# Substitutions in a minibinder against a DUF1987 domain-containing protein

The starting design is an 82-residue minibinder that lays a β-sheet across a helical face of its target, a DUF1987 domain-containing protein. All structures and binding outcomes described here come from computation, and none has been measured.

Target sequence: MDVLKIEPTRHKAGVLLDPDNHYIEFTGFSLPEDAMAFFLPIINWLYEYSNHCKEYIAQGVHLKVNFKLSYYNSASYRAFLEMFHIFAKMQREGLKVTINWYYEAMDSSMQEGGKDLSDIAKIDINLIEIPEKHP

Starting binder sequence: MKTSRRVRLDLSANHGIFYLFKKNKAGKTIPLFAYVSDEDGDGEYDISFYALDDGEVSPVDVDDISEAIFQAVIAAAKERYQ

Predicted complex (target, then binder):
């Protein structure tokens, strides 16, 4: 599988999907104008990754996923939920999966969003508080 | 082009994305995504479809989607959210 990398803009999240290092990262602000055009290639990449799940389990792979978002809209949330379902399925199959969800201090909406995704998809996450970057 | 088909469902979520396959015009198997949504929360869901072909995402006319595919999407949504 190829690396998928999207540089962040004011409206599109930064994305790193690294198959050989088993590392996934989302950064910045996620409010793409065409959410399906932005997210479906990412979701497709995750489905392709998940097709190797039995091989990764046999190799002792640990998938690490970092959500380092400052903001996301409802369309992005729906895409993240589908990704969480994929992560949860791989974990139920036996893959070691760690999901870190970063939120700034006092950003209760970001914190609640991560908790909601975790509850709906039935996969535990690490909620990680970081210092507020803007006074 | 008809972009969605409406169906009444009793789900615990207002949306879902589901993964399938189709053949493109060249006969290549490509990803097909079903997007199921109830924006008003009234139990009337719109089901729409998007194809991903060579990195390009495009909507699919729902009149080109077989009834078997619609029923598979409905069954998948019920399995996940009922």
């Amino acid at each position: 599988m190829d690396v998928l990398k999207i540089e962040p803009t004011r409206h599109k999240a930064g994305v790193l999907l690294d198959p050989d290092n088993h590392y996934i990262e989302f950064t910045g602000f996620s409010l793409p104008e065409d959410a399906m055009a932005f997210f479906l290639p990412i979701i497709n990449w995750l489905y392709e990754y998940s097709n190797h799940c039995k091989e990764y389990i046999a190799q002792g792979v640990h998938l690490k996923v970092n959500f380092k978002l400052s903001y996301y809209n409802s369309a992005s949330y729906r895409a993240f939920l589908e990704m969480f379902h994929i992560f949860a399925k791989m974990q139920r199959e036996g893959l070691k999966v760690t999901i870190n969800w970063y939120y700034e201090a006092m950003d209760s909406s970001m914190q609640e969003g991560g908790k909601d995704l975790s509850d709906i998809a039935k996969i535990d996450i690490n909620l990680i508080e970081i210092p507020e970057k803007h006074p | 082009m008809k972009t969605s088909r409406r169906v009444r469902l009793d789900l615990s979520a207002n949306h879902g994305i589901f993964y399938l396959f189709k053949k493109n015009k060249a006969g290549k198997t490509i990803p097909l995504f079903a997007y199921v949504s109830d924006e008003d929360g009234d139990g009337e869901y719109d089901i729409s479809f998007y194809a991903l072909d060579d990195g390009e995402v495009s909507p699919v006319d729902v009149d080109d989607i077989s009834e078997a595919i619609f029923q598979a999407v409905i069954a998948a949504a019920k399995e996940r959210y009922q």

In the sheet, binder Phe33 rests against target Leu40, Ile43, Asn44 and Tyr47. Beside it, binder Tyr50, Leu52 and Val57 cover a nonpolar patch formed by target Met36, Ala37, Leu40 and Pro41. Binder Tyr19 hydrogen-bonds to target Asn44, which binder Pro31 also touches.

A second stretch of the target offers charged partners. Target Arg78 forms a salt bridge with binder Glu39 and meets binder His15 and Tyr35. Target Glu82 touches binder Ile17 and pairs with Arg80 on the binder's helix, where Arg80 and Tyr81 both lean on target His85.

Each mutant is compared with the incumbent, the best design so far, which at first is the starting design.

## D64E

Introducing D64E into the binder leaves its predicted affinity about the same. This loop position has no stable contact with the target as either aspartate or glutamate, so the extra methylene probably has little to act on. The starting design remains the incumbent.

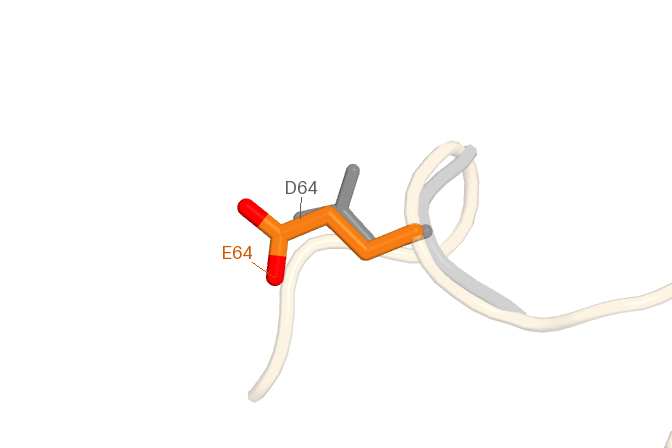
D64E is shown with the old side chain gray and the new one orange; target residues, blue in close-ups, are too distant to appear here. The close-ups each come from a single predicted structure, whose polar contacts are dashed; the text follows the consensus of the predictions, so the two can differ.

## A13Y and H15F

Once A13Y and H15F are introduced, the design is predicted to bind more tightly. Binder Ala13, in a loop, has no lasting target contact, whereas tyrosine reaches target Leu81 and Ile120. On strand 2, binder His15 touches target Arg78 and Leu81, and phenylalanine keeps only Arg78 in this model. Binder Tyr35 and Val57 also pick up target Met36.

Covering more nonpolar surface plausibly explains the gain, though neither substitution can be credited alone. Both are carried forward in the new incumbent.

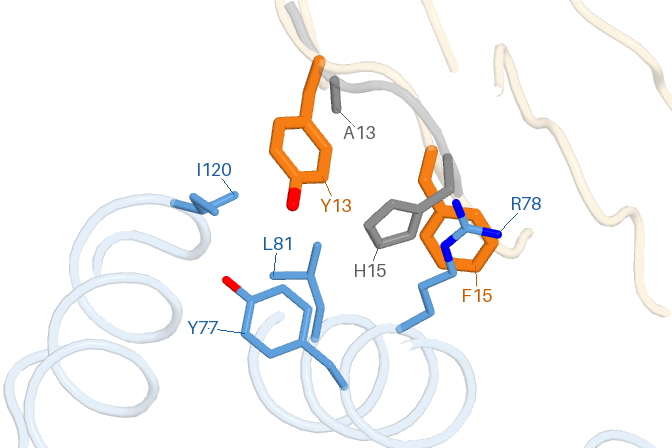
A13Y and H15F are shown with target Tyr77, Arg78, Leu81 and Ile120.

## Y19F and L52R

With Y19F and L52R, modelled binding deteriorates sharply. In the incumbent, binder Tyr19 hydrogen-bonds to target Asn44 and touches Tyr47, while binder Leu52 lies on target Pro41 and Asn44. The mutant cannot be placed reliably on the target, so its contacts are unknown. Removing a hydroxyl or putting a charge at a packing position could each be responsible. Neither substitution is kept.

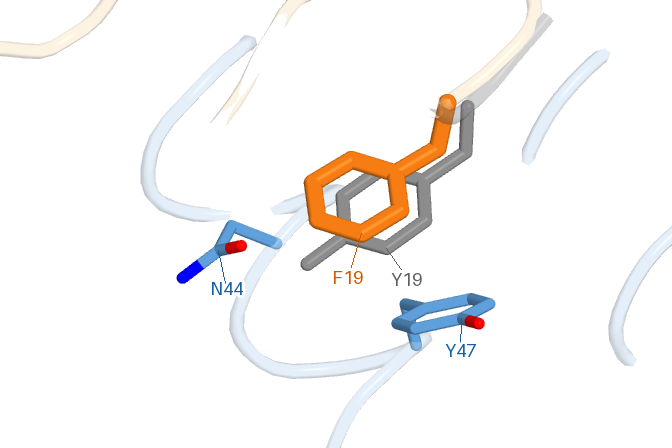
Y19F is shown beside target Asn44 and Tyr47.

## Y35R and R80H

Introducing Y35R and R80H greatly lowers the predicted affinity. On strand 3, binder Arg35 still touches target Met36, but tyrosine's hydrogen bond to target Arg78 gives way to a close approach of positive charges. Binder His80 holds neither the salt bridge to target Glu82 nor the contact with His85.

Elsewhere, binder Ile17 gains target Met36 and Leu40, but binder Tyr13 loses its packing and Tyr19 its hydrogen bond. Repulsion and the lost ion pair are both likely costs, and the incumbent stays.

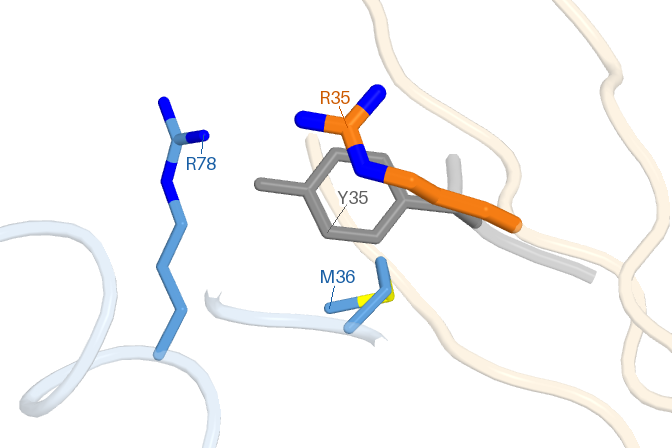
Y35R is shown with target Met36 and Arg78.

## Y19W and Y50F

Once Y19W and Y50F are in place, the design is expected to be a weaker binder. Binder Trp19 keeps the hydrogen bond to target Asn44 and the contact with Tyr47. Binder Phe50, on strand 4, still covers target Met36 and Leu40, and binder Pro31 gains a contact with target Asn44. These contacts do not explain the decline. The pair is dropped.

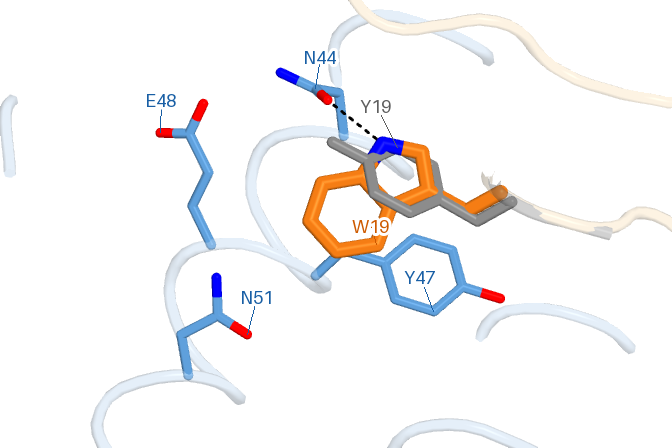
Y19W is shown among target Asn44, Tyr47, Glu48 and Asn51.

## P59L

With P59L, computed binding improves over the incumbent. Neither proline nor leucine at this strand 5 position steadily touches the target, so the contacts offer no explanation. Proline lacks a backbone NH and often fits poorly in strands, so leucine may steady the strand that carries binder Val57. This mutant becomes the incumbent.

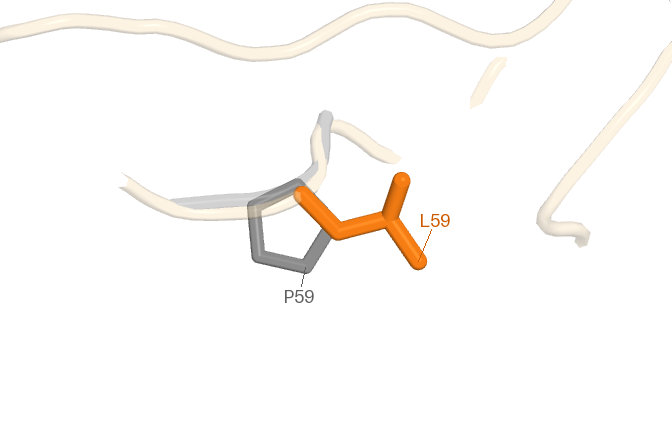
P59L is shown with no target residue near enough to draw.

## L52Y

Introducing L52Y keeps the predicted affinity roughly level. Tyrosine on the binder's strand 4 lies against target Pro41 and Asn44, just as leucine does. The ring seems to be accommodated without finding a new partner, and the incumbent retains Leu52.

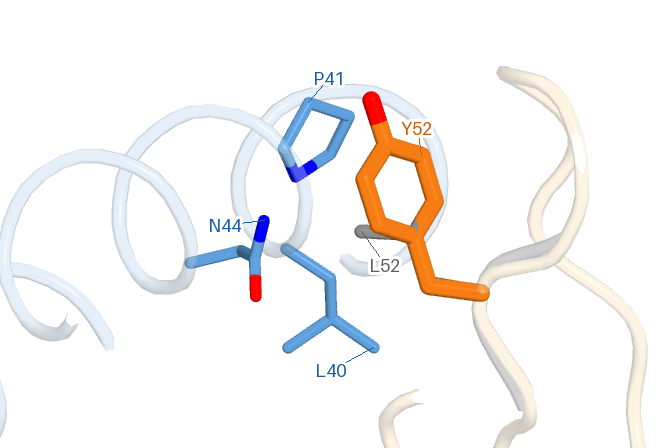
L52Y is shown with target Leu40, Pro41 and Asn44.

## I17Q and F33W

Once I17Q and F33W are introduced, the design is predicted to bind far more weakly. In the incumbent, binder Ile17 touches target Glu82, and binder Phe33 sits against target Leu40, Ile43, Asn44 and Tyr47. No trustworthy arrangement emerges for the mutant complex. Tryptophan may crowd the target helix, or glutamine may pack less well than isoleucine, but the effects cannot be separated. Both are discarded.

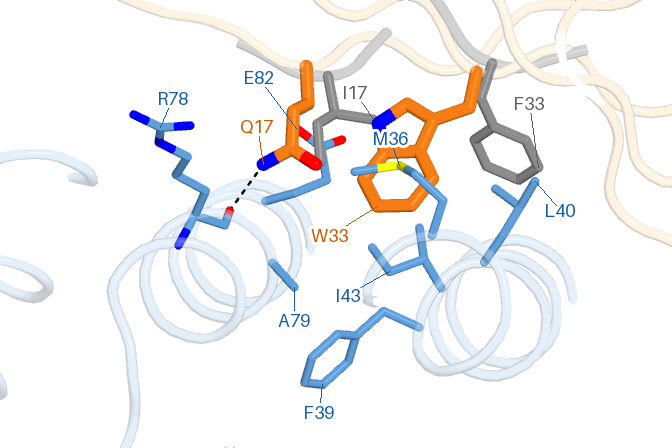
I17Q and F33W are shown with target residues including Leu40, Ile43, Arg78 and Glu82.

## R80W

With R80W, modelled binding falls far below that of the incumbent. Tryptophan still leans on target His85 but cannot form arginine's salt bridge with target Glu82. Packing also slips elsewhere: binder Tyr13 loses target Ile120, binder Phe33 loses target Ile43, and binder Phe15 loses target Tyr77, which it touches in the current incumbent. The ion pair may therefore help seat the wider interface. Arg80 stays.

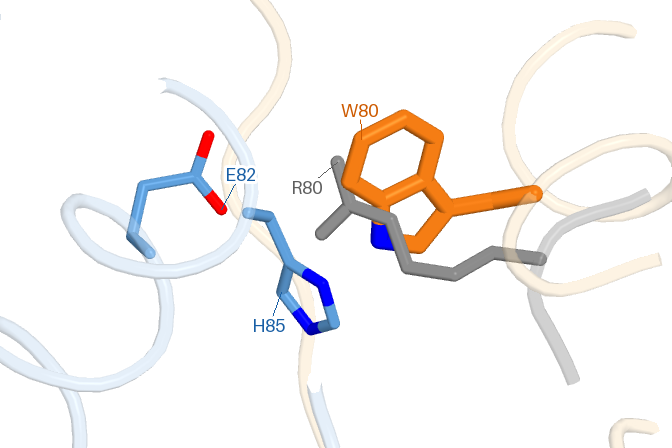
R80W is shown facing target Glu82 and His85.

## F33L

Introducing F33L lowers the computed affinity substantially. Leucine on strand 3 keeps target Leu40 and Ile43 but no longer reaches Asn44 or Tyr47. Binder Tyr19 gains packing against target Asn44, target Leu40 passes from binder Tyr50 to Leu52, and binder Val57 loses target Met36. Hydrophobicity alone appears insufficient here, and the ring's shape and reach probably matter. The incumbent is unchanged.

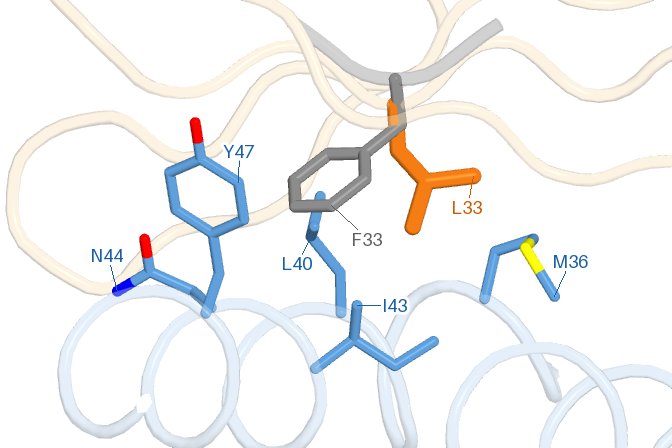
F33L is shown with target Met36, Leu40, Ile43, Asn44 and Tyr47.

## R80Y

Once R80Y is introduced, the design is expected to be a much weaker binder. Tyrosine touches target His85 and adds a hydrogen bond to it, but the salt bridge to target Glu82 disappears. Binder Phe15, Phe33 and Val57 lose target Tyr77, Ile43 and Met36, respectively. As with tryptophan, an aromatic ring seems a poor exchange for the flexible, charged arginine, which is retained.

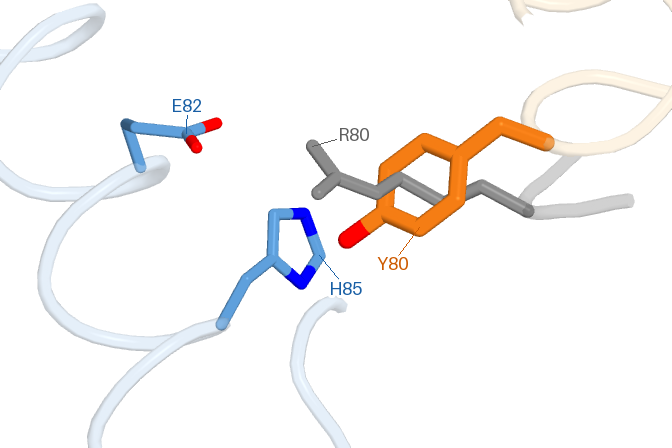
R80Y is shown beside target Glu82 and His85.

## L52W

With L52W, predicted binding deteriorates severely. Tryptophan touches target Pro41 and Asn44 as leucine does, so the contacts leave the loss unexplained. Since tyrosine is tolerated here, the larger indole may exceed the available room. The substitution is not kept.

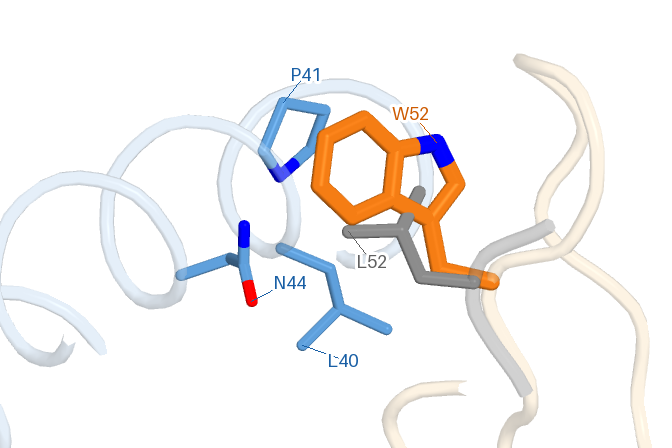
L52W is shown against target Leu40, Pro41 and Asn44.

## Y19R

Introducing Y19R raises the binder's predicted affinity. Arginine on strand 2 preserves tyrosine's hydrogen bond to target Asn44 and its packing against Tyr47, and adds a salt bridge with target Glu48. Its aliphatic stem can lie along a ring while its charged tip reaches polar partners. The new ion pair probably accounts for the gain, even though binder Phe33 loses target Ile43. This mutant becomes the incumbent.

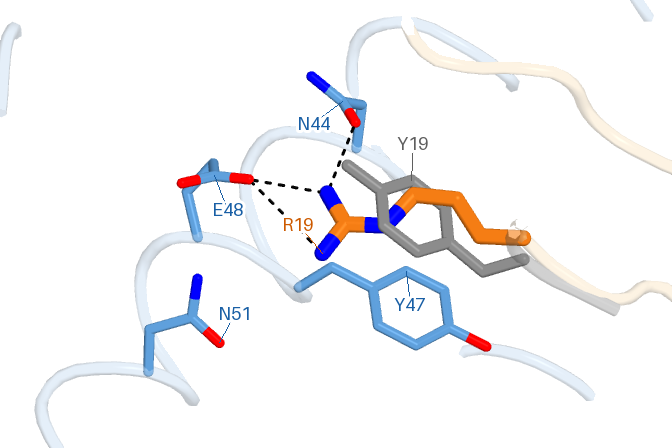
Y19R is shown among target Asn44, Tyr47, Glu48 and Asn51.

## E39Q and R80Y

Once E39Q and R80Y are introduced, modelled binding becomes far weaker. Binder Glu39 forms a loop salt bridge with target Arg78, which glutamine only grazes. Binder Tyr80 again trades the bridge to target Glu82 for a hydrogen bond to His85. Binder Tyr35 and Val57 lose target Met36, and binder Tyr81 stops packing against target His85.

R80Y alone is already very costly in the previous incumbent, so the share due to E39Q is unknown. Neither is carried forward.

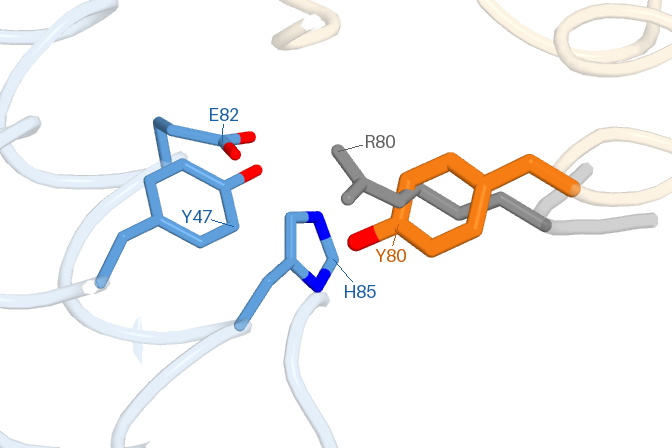
R80Y is shown with target Tyr47, Glu82 and His85.

## F49Y

With F49Y, computed binding holds steady. Although this strand 4 position adjoins binder Tyr50, neither ring makes a persistent target contact. Neighbouring side chains in a strand usually point to opposite faces, which would explain the indifference. The incumbent keeps Phe49.

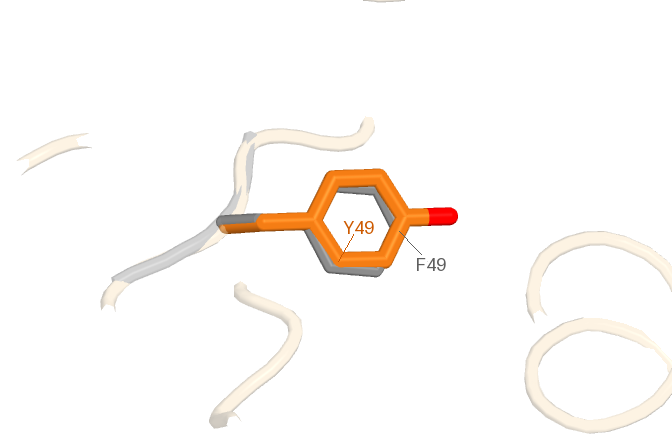
F49Y is shown with no target residue within drawing range.

## Y35F

Introducing Y35F leaves the predicted affinity essentially unchanged. Phenylalanine gives up both the hydrogen bond and the packing with target Arg78, keeps target Met36 and gains Leu40. Binder Phe15 loses target Tyr77 and Leu81. The hydroxyl appears dispensable, perhaps because the new nonpolar contact compensates. The incumbent retains Tyr35.

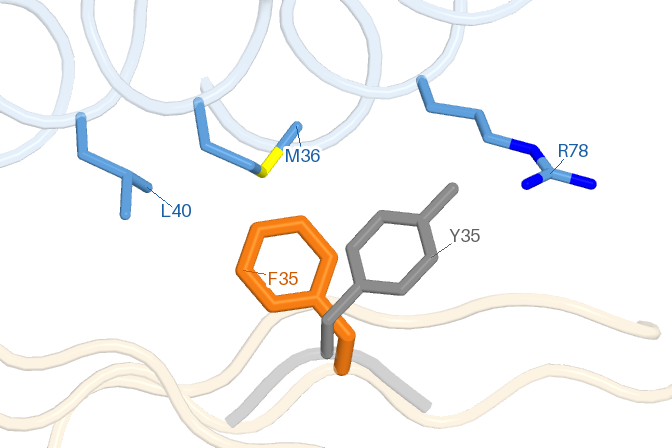
Y35F is shown with target Met36, Leu40 and Arg78.

## F33M and R80Q

Once F33M and R80Q are in place, the design is predicted to bind less tightly. Binder Met33 keeps target Leu40 and Tyr47 and exchanges Asn44 for Ile43. Binder Gln80 touches target His85 but has no charge to pair with Glu82.

The neighbours adjust too: binder Ile17 gains target Ile43, binder Leu52 swaps target Pro41 for Leu40, and binder Phe15 and Val57 lose target Tyr77 and Met36, respectively. Either substitution could contribute, and both are dropped.

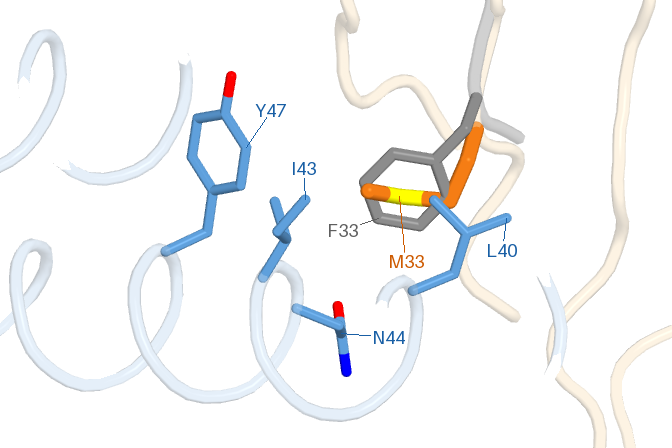
F33M is shown with target Leu40, Ile43, Asn44 and Tyr47.

## F33A

With F33A, modelled binding deteriorates relative to the incumbent. Alanine reaches only target Leu40, giving up Asn44 and Tyr47. As with F33L, target Leu40 passes from binder Tyr50 to Leu52, and binder Val57 loses target Met36. The penalty is milder than leucine's, although against a different incumbent, so side-chain size is no simple guide to the cost. Phe33 stays.

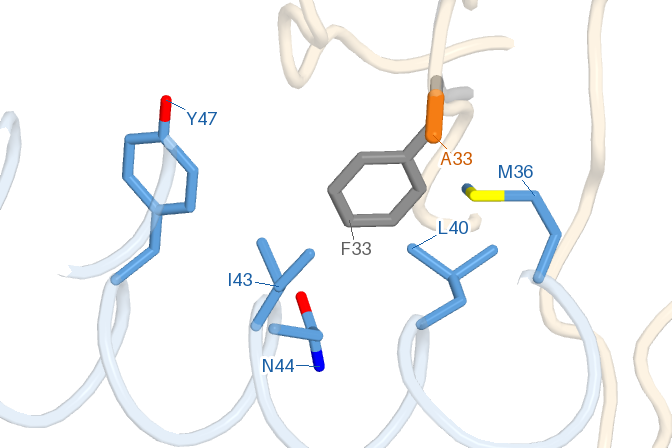
F33A is shown with target Met36, Leu40, Ile43, Asn44 and Tyr47.

## F15V and R80E

Introducing F15V and R80E lowers the predicted affinity. Binder Phe15 spans target Tyr77, Arg78 and Leu81, whereas valine touches only Arg78. Binder Glu80 rests on target His85 and hydrogen-bonds to it, but forfeits the bridge to target Glu82. Binder Val57 also loses target Met36. Reduced packing and the reversed charge are both plausible causes, and the incumbent stands.

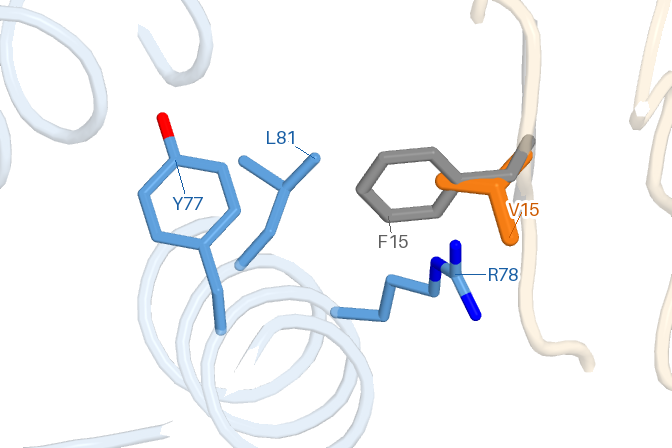
F15V is shown with target Tyr77, Arg78 and Leu81.

## The final design

The best design carries A13Y, H15F, Y19R and P59L. It is predicted to bind far better than the starting design, and its interface is modelled with confidence.

Final binder sequence: MKTSRRVRLDLSYNFGIFRLFKKNKAGKTIPLFAYVSDEDGDGEYDISFYALDDGEVSLVDVDDISEAIFQAVIAAAKERYQ

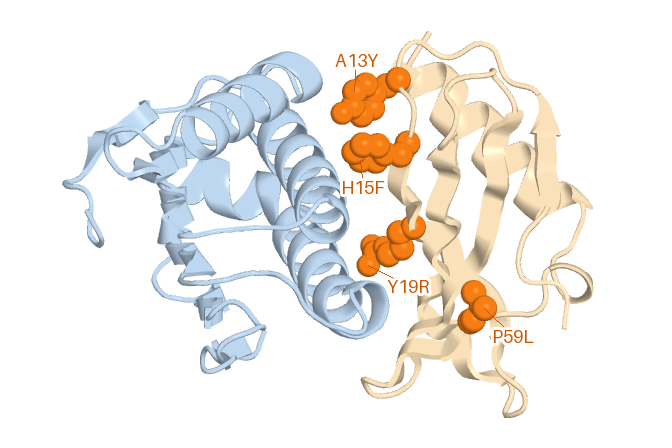
The final complex is shown with the target pale blue, the binder pale orange and the side chains that differ from the start as orange spheres.

## What this target wants from a binder

The predictions favor a sheet that covers the target's nonpolar patches. Binder position 33 prefers phenylalanine against target Leu40, Asn44 and Tyr47, flanked by binder Tyr50, Leu52 and Val57. Position 52 accepts leucine or tyrosine, and position 35 tyrosine or phenylalanine. Binder Tyr13 and Phe15, favored as a pair, extend the cover across target Tyr77, Leu81 and Ile120. Away from the interface, leucine is preferred to proline at binder position 59.

Around this core, the predictions favor complementary charges: binder Arg19 for target Glu48 and binder Arg80 for target Glu82. Binder Glu39 pairs with target Arg78, though its contribution is never isolated.

The models argue against replacing binder Phe33 or Arg80, since every mutant that does so fares worse, even when it adds a hydrogen bond to target His85. They also disfavor tryptophan at binder position 52. Arginine at binder position 35 or 52 deserves caution, although each is tested only alongside another substitution.